User: The target is a DUF4283 domain-containing protein from Chenopodium quinoa, possibly just one domain of it, and the binder is a nanobody.

Target sequence: MVFKQTPMWVRLLDVPLKKRSLEVMYDVGEFLGGFIEADESDPLGWRDSLRIKILVDINKPLRRGLFLAMGKNQSRWVDINYERLADF

Starting nanobody: QVQLVESGGSLVQPGGSLRLSCAASGRTSVIKAMGWFRQAPGKEREFVAAISLSDGSTNYADSAKGRFTLSRDNTKNTVYLQMNSLKPDDTAVYYCAASLLSSISPSEDRYNYWGQGTQVTVSS

Computed backbone of the complex, before any changes:
């Protein structure tokens, strides 16, 4: 049986400070395939990016980014970097 | 998502004991810590105690140390707060809280899910 999903750390680039919350990270993780955990060494992403572990379907094309809702019918593009993608 | 339901709040005499329970349901696999806060009338909600579901470590507020004990059942979906030597100052609504992070924090903003609260009253 071939496993179709694997846990993977991803980084969300340039998330605005006001959207850097555990709630946003959970919602994004669920959208991307399933939230597993946040990076507890920097849970609010004080560095340039938020880092979350999600469940990735390796048999489907990986998302390069997503539109994050900002309210007032506004959204912002957020790039996604998949850690250890070269291992696939 | 996750739902938290507290139970066990009651009226009790000073010096008495009470056991609070908090049952988690829904997507419980994402919960990494659970704990208790309390809010007395006219006061801000304050941290009581929390337990990491990853390694079982605990943290207690100074007001709870030596009198209150956190524990969990084997399923990791329910935590208990055993409260002994209760004082009138312990009168409050007790809230269960759950976190996506396993590290224990007294700060409310580290907790993603909250129960409805259960009333504890310590009075003669």
């Amino acid at each position: 049986m071939v496993f179709k999903q694997t846990p993977m750390w991803v980084r969300l680039l340039d998330v605005p400070l006001k959207k850097r919350s555990l709630e946003v990270m959970y919602d994004v993780g669920e959208f991307l395939g399933g939230f597993i955990e946040a990076d507890e060494s920097d849970p609010l992403g004080w560095r340039d990016s938020l880092r979350i572990k999600i469940l990735v379907d390796i048999n489907k094309p990986l998302r390069r980014g997503l539109f994050l809702a900002m309210g007032k019918n506004q959204s912002r593009w957020v790039d996604i970097n998949y850690e250890r993608l070269a291992d696939f | 998502q996750v739902q938290l339901v507290e139970s066990g709040g009651s009226l009790v005499q000073p010096g008495g004991s009470l056991r609070l329970s908090c049952a988690a349901s829904g997507r419980t696999s994402v919960i990494k810590a659970m704990g208790w806060f309390r809010q007395a009338p006219g006061k801000e909600r304050e941290f009581v105690a929390a337990i990491s579901l990853s390694d079982g470590s605990t943290n207690y507020a100074d007001s709870a140390k030596g009198r209150f004990t956190l524990s969990r059942d084997n399923t990791k979906n329910t935590v208990y707060l055993q409260m002994n030597s209760l004082k009138p100052d312990d009168t409050a609504v007790y809230y269960c809280a759950a976190s996506l992070l396993s590290s224990i924090s007294p700060s409310e903003d580290r907790y993603n899910y909250w129960g409805q609260g259960t009333q504890v009253t310590v009075s003669s």

Where does the nanobody sit?

Expert: The site spans the target's helical residues L22, E23, M25, Y26 and E30, strand residues I36, E37 and A38, and loop residues F35, E40, P43 and L44. The nanobody, numbered sequentially along its chain, meets it with CDR1 and CDR3. All structures and binding effects here are computed, and none is measured.

User: Call the best design so far the template, beginning with this one. How is predicted binding affected by L101P?

Expert: Negatively. The binder's L101, in CDR3, rests against the target's L22, E40 and P43, whereas the proline variant has no reliable pose. Proline shortens the side chain and restricts the backbone, and either could disturb the fit.

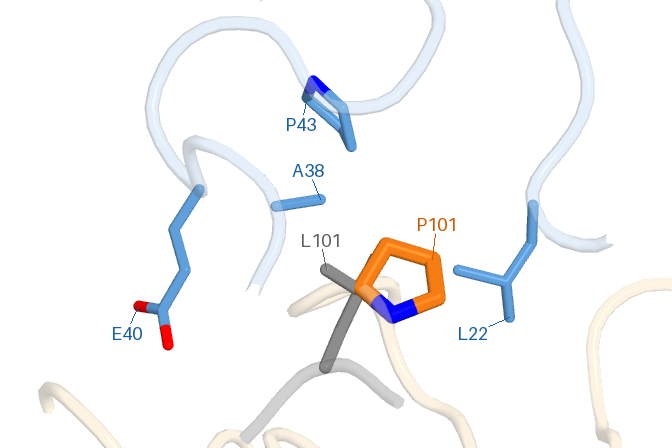
L101P near the target's L22, A38, E40 and P43, with the old side chain gray, the new one orange and target residues blue. In every panel, a dashed line is a polar contact in that particular model; the text goes by what most predictions agree on, which may be fewer bonds.

User: Is the N112R variant a stronger or weaker binder than the template?

Expert: Weaker, by prediction. N112 in CDR3 lies against the target's L22, and with arginine the complex cannot be placed with confidence. A long, charged side chain may be a poor neighbor for that leucine.

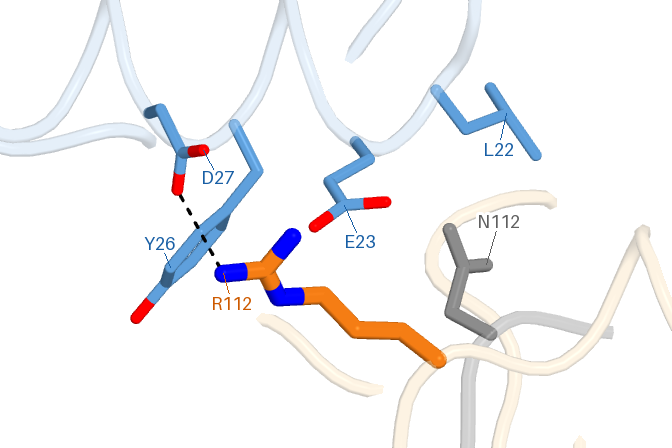
N112R beside the target's L22, E23, Y26 and D27.

User: If R110M were made, would binding suffer?

Expert: No, it is expected to hold steady. Arginine and methionine at this CDR3 position both only graze the target's L22, so losing the charge seems to matter little. The template keeps R110.

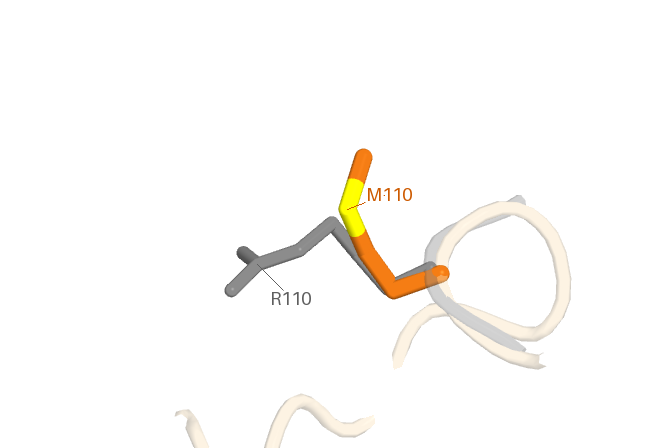
R110M, with no target residue near enough to be drawn.

User: What does R27W do to binding?

Expert: The predicted effect is negative. R27 in CDR1 forms a salt bridge with the target's E30 and hydrogen bonds to Y26 and the backbone of F35. The tryptophan variant has no dependable pose, perhaps because its bulky double ring is hard to accommodate here.

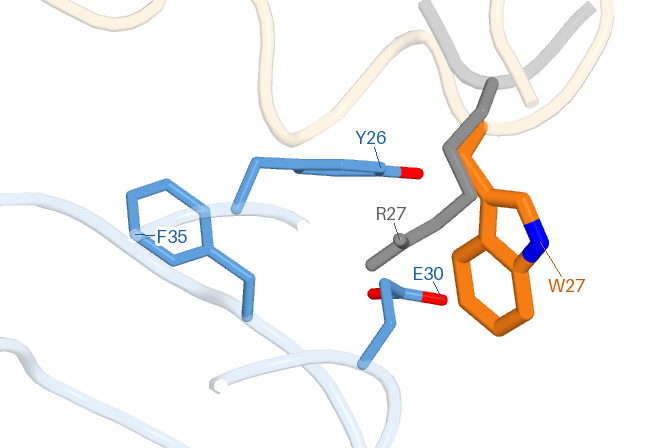
R27W with the target's Y26, E30 and F35.

User: Does L101T make a stronger or weaker binder?

Expert: A weaker one, as modelled. Leucine's packing against the target's L22, E40 and P43 gives way to an uncertain pose. Threonine is shorter and more polar, which suggests that this spot needs leucine's nonpolar reach.

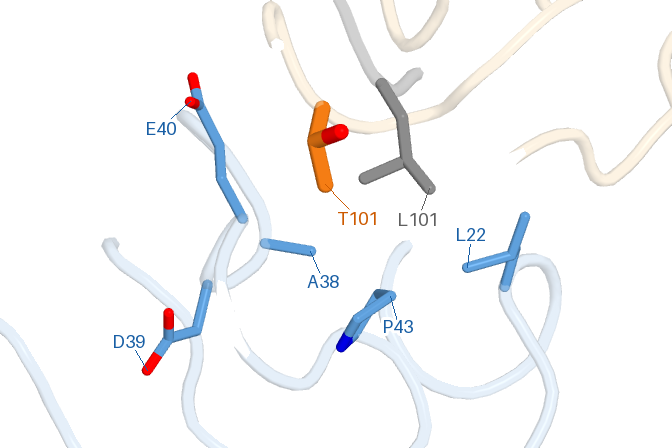
L101T among the target's L22, A38, D39, E40 and P43.

User: Would binding suffer with L100V?

Expert: Yes, it is predicted to suffer. L100 in CDR3 sits against the target's L22, Y26 and F35, and no trustworthy pose emerges with valine. Valine is also hydrophobic, but it is probably too short to fill this patch.

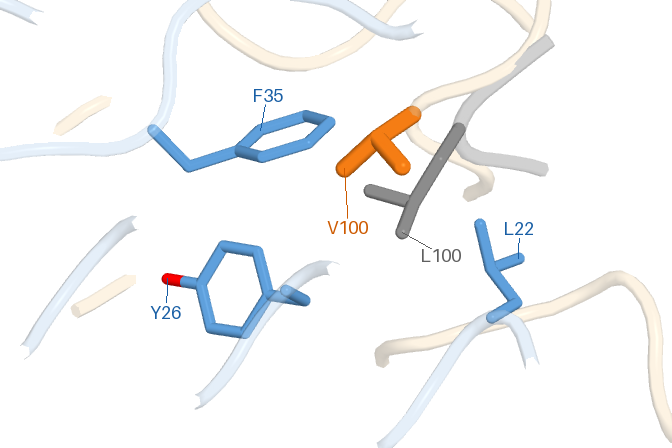
L100V facing the target's L22, Y26 and F35.

User: How is binding affected by S103H?

Expert: It isn't, really, in the prediction. This CDR3 residue hydrogen bonds to the target's E40 through its own backbone, and histidine does the same. That likely explains why the side chain makes little difference. S103 stays.

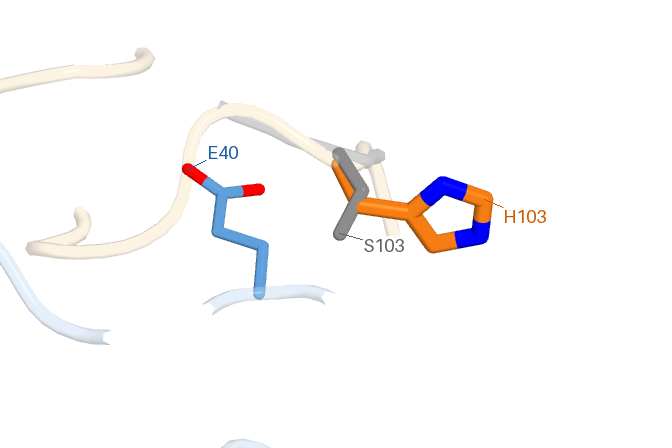
S103H next to the target's E40.

User: Is Y113W stronger or weaker than the template?

Expert: Much stronger, according to the prediction. Tyrosine at this CDR3 position only brushes the target's Y26, while tryptophan packs against it. The larger ring system plausibly closes the gap and buries more aromatic surface. Y113W joins the template.

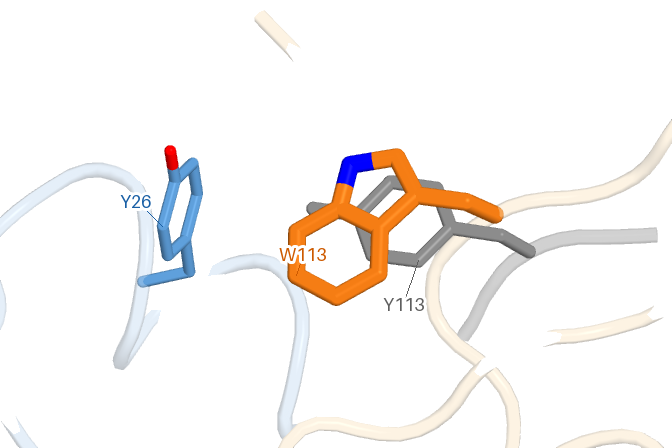
Y113W alongside the target's Y26.

User: If L101K were made on that template, would binding suffer?

Expert: Yes, the predicted loss is large. Leucine contacts the target's L22, E40 and P43, but the lysine variant cannot be positioned reliably. A positive charge might seem a good match for E40, yet it apparently cannot replace nonpolar packing.

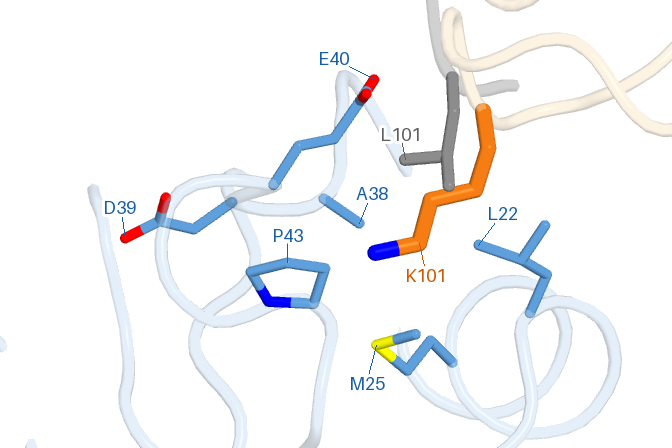
L101K amid the target's L22, M25, A38, D39, E40 and P43.

User: What effect does R27T have?

Expert: Hardly any on predicted binding. Arginine's salt bridge to the target's E30 and hydrogen bonds to Y26 and F35 disappear, and threonine makes no lasting contact. Those bonds therefore seem dispensable, and their loss alone is unlikely to explain the tryptophan result. The template retains R27.

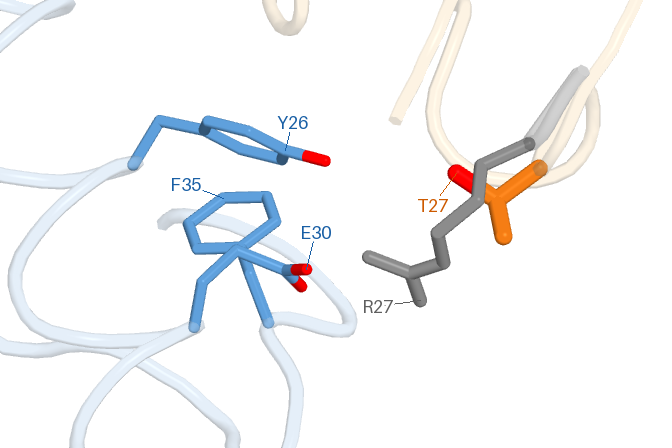
R27T near the target's Y26, E30 and F35.

User: Is the L101G variant stronger or weaker?

Expert: Far weaker, as computed. Glycine removes the side chain that meets the target's L22, E40 and P43, and the pose becomes uncertain. An empty space and a looser loop could both contribute.

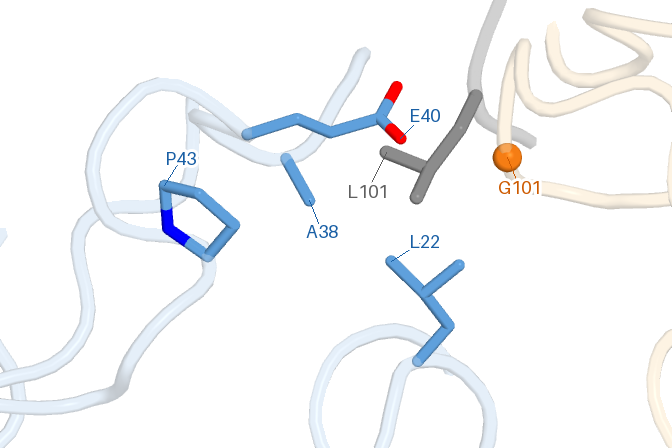
L101G with the target's L22, A38, E40 and P43.

User: Would R27E hurt binding?

Expert: Yes, it is expected to. Glutamate still hydrogen bonds to the target's Y26, but it loses the bond to F35 and puts a negative charge by E30 where the salt bridge was. Since threonine is tolerated, repulsion is the likelier cause than the missing bonds.

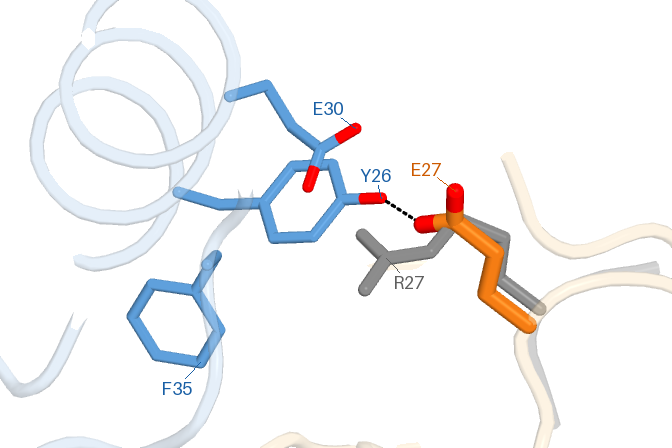
R27E beside the target's Y26, E30 and F35.

User: How does binding respond to D109S?

Expert: It barely changes in the prediction. Aspartate and serine at this CDR3 position both just skim the target's L22, so there seems little to gain or lose. D109 remains.

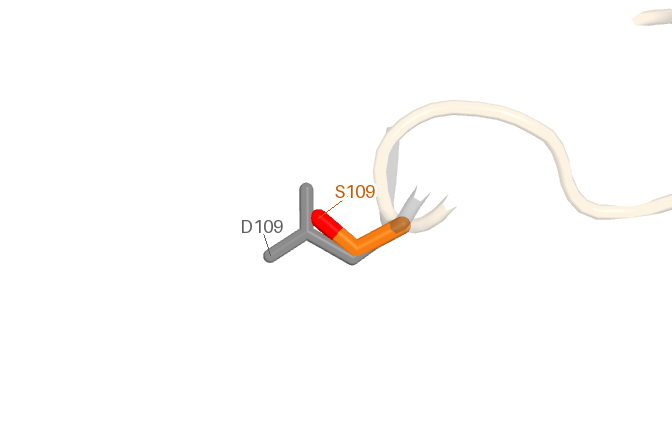
D109S, with no target residue close enough to show.

User: Is S103D stronger or weaker than the template?

Expert: Neither, it is predicted to be about on par. In this template S103 has only a glancing contact with the target's E40, as does aspartate. The added charge is presumably too peripheral to matter, and the substitution is not kept.

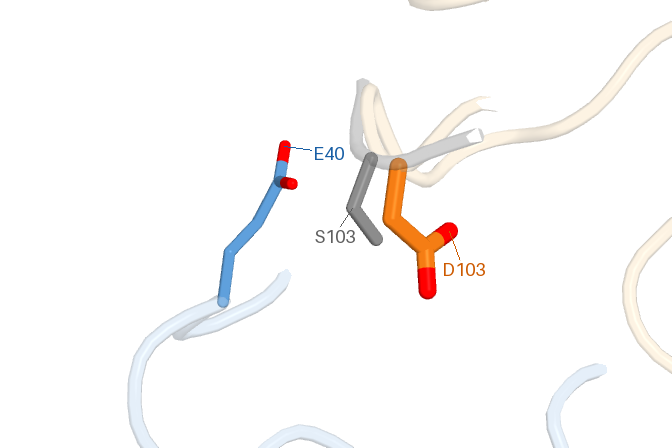
S103D near the target's E40.

User: If L100F were made, would binding suffer?

Expert: No, predicted binding actually improves. In this template leucine packs against the target's Y26 and F35, and phenylalanine keeps both while also reaching L22, M25 and A38. Elsewhere, the binder's K32 gains a salt bridge with the target's E37, and the binder's N112 regains its packing on L22. Taken with the valine result, this suggests a hydrophobic patch that rewards fuller occupation. L100F is carried forward.

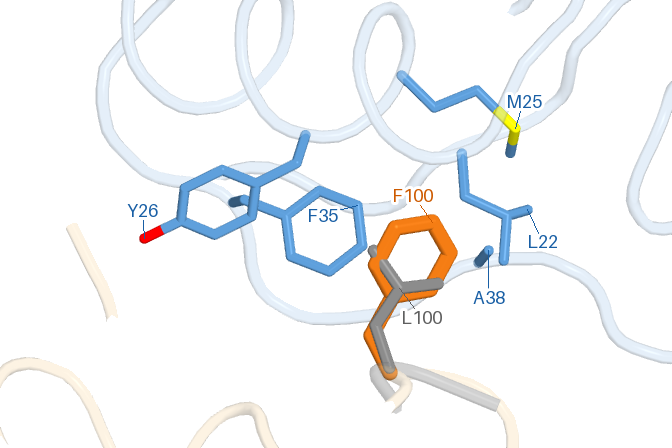
L100F among the target's L22, M25, Y26, F35 and A38.

User: How is binding affected by N112L?

Expert: Positively, as modelled. Asparagine rests on the target's L22 alone, whereas leucine also lies against E23 and Y26. It is similar in size but nonpolar, which probably suits this face of the helix better than an amide or arginine's charge. The template takes on N112L.

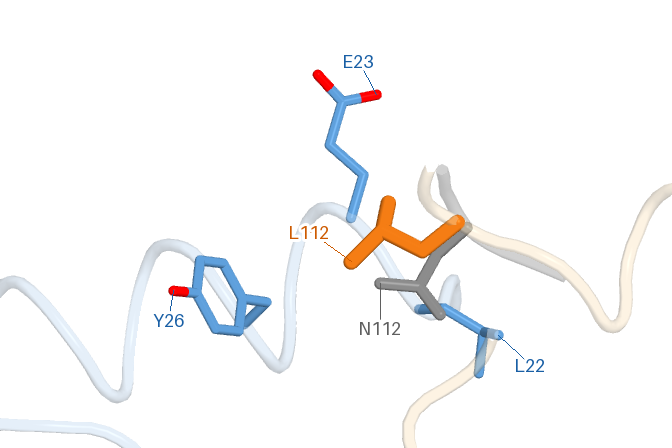
N112L against the target's L22, E23 and Y26.

User: Does R27Y give a stronger or weaker binder?

Expert: Neither, the prediction is about level. Tyrosine gives up arginine's contacts with the target's Y26 and E30, keeps the hydrogen bond to the F35 backbone, and packs on F35, while the binder's V30 loses its own contact there. The contacts don't explain why this ring is tolerated and tryptophan is not. R27 stays.

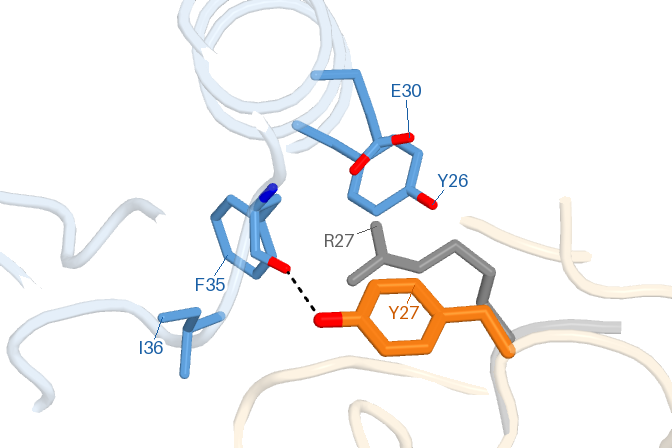
R27Y with the target's Y26, E30, F35 and I36.

User: Would binding suffer with L112S?

Expert: Yes, and the predicted drop is large. Leucine covers the target's L22, E23 and Y26, while serine holds no consistent contact. A small polar side chain likely leaves that surface uncovered, so the template keeps L112.

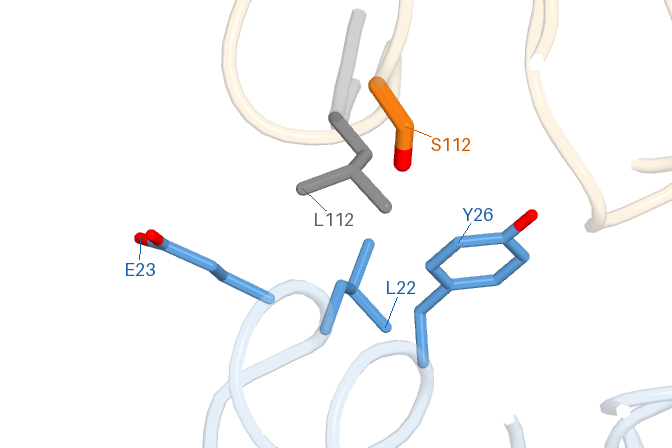
L112S beside the target's L22, E23 and Y26.

User: Which design comes out best overall?

Expert: The L100F/N112L/Y113W variant, which has a confidently modelled interface and is predicted to bind far better than the starting nanobody.

Its sequence is: QVQLVESGGSLVQPGGSLRLSCAASGRTSVIKAMGWFRQAPGKEREFVAAISLSDGSTNYADSAKGRFTLSRDNTKNTVYLQMNSLKPDDTAVYYCAASFLSSISPSEDRYLWWGQGTQVTVSS

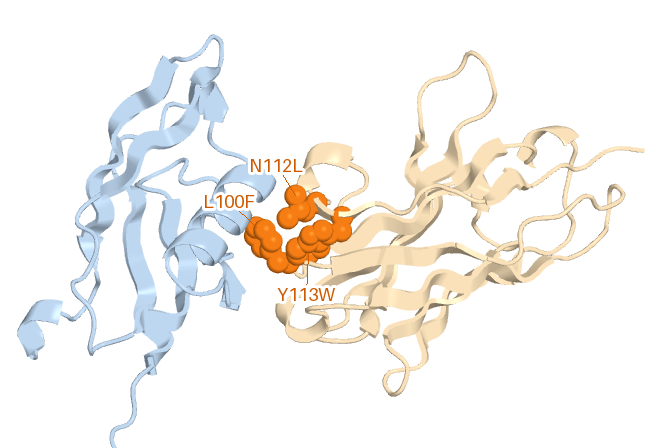
The whole final complex, with the target pale blue, the binder pale orange and the side chains that differ from the start as orange spheres.

User: What do these rounds say the target wants from a binder?

Expert: The predictions favor hydrophobic packing by CDR3 around the target's L22, Y26 and F35. On the binder, that means a large nonpolar side chain such as phenylalanine at 100, leucine at 101 against the target's L22, E40 and P43, leucine at 112 along the helix, and tryptophan at 113 against Y26.

Polar contacts surround this core, including the binder's S102 with the target's E40 and the binder's K32 with the target's E37, though neither is tested by substitution. Binder position 27 accepts arginine, threonine or tyrosine, and positions 103, 109 and 110 are indifferent to the changes tried.

The predictions disfavor shrinking the binder's side chain at 100, replacing L101 with proline, threonine, lysine or glycine, and putting arginine or serine at 112. At 27, they argue against tryptophan and against a negative charge beside the target's E30.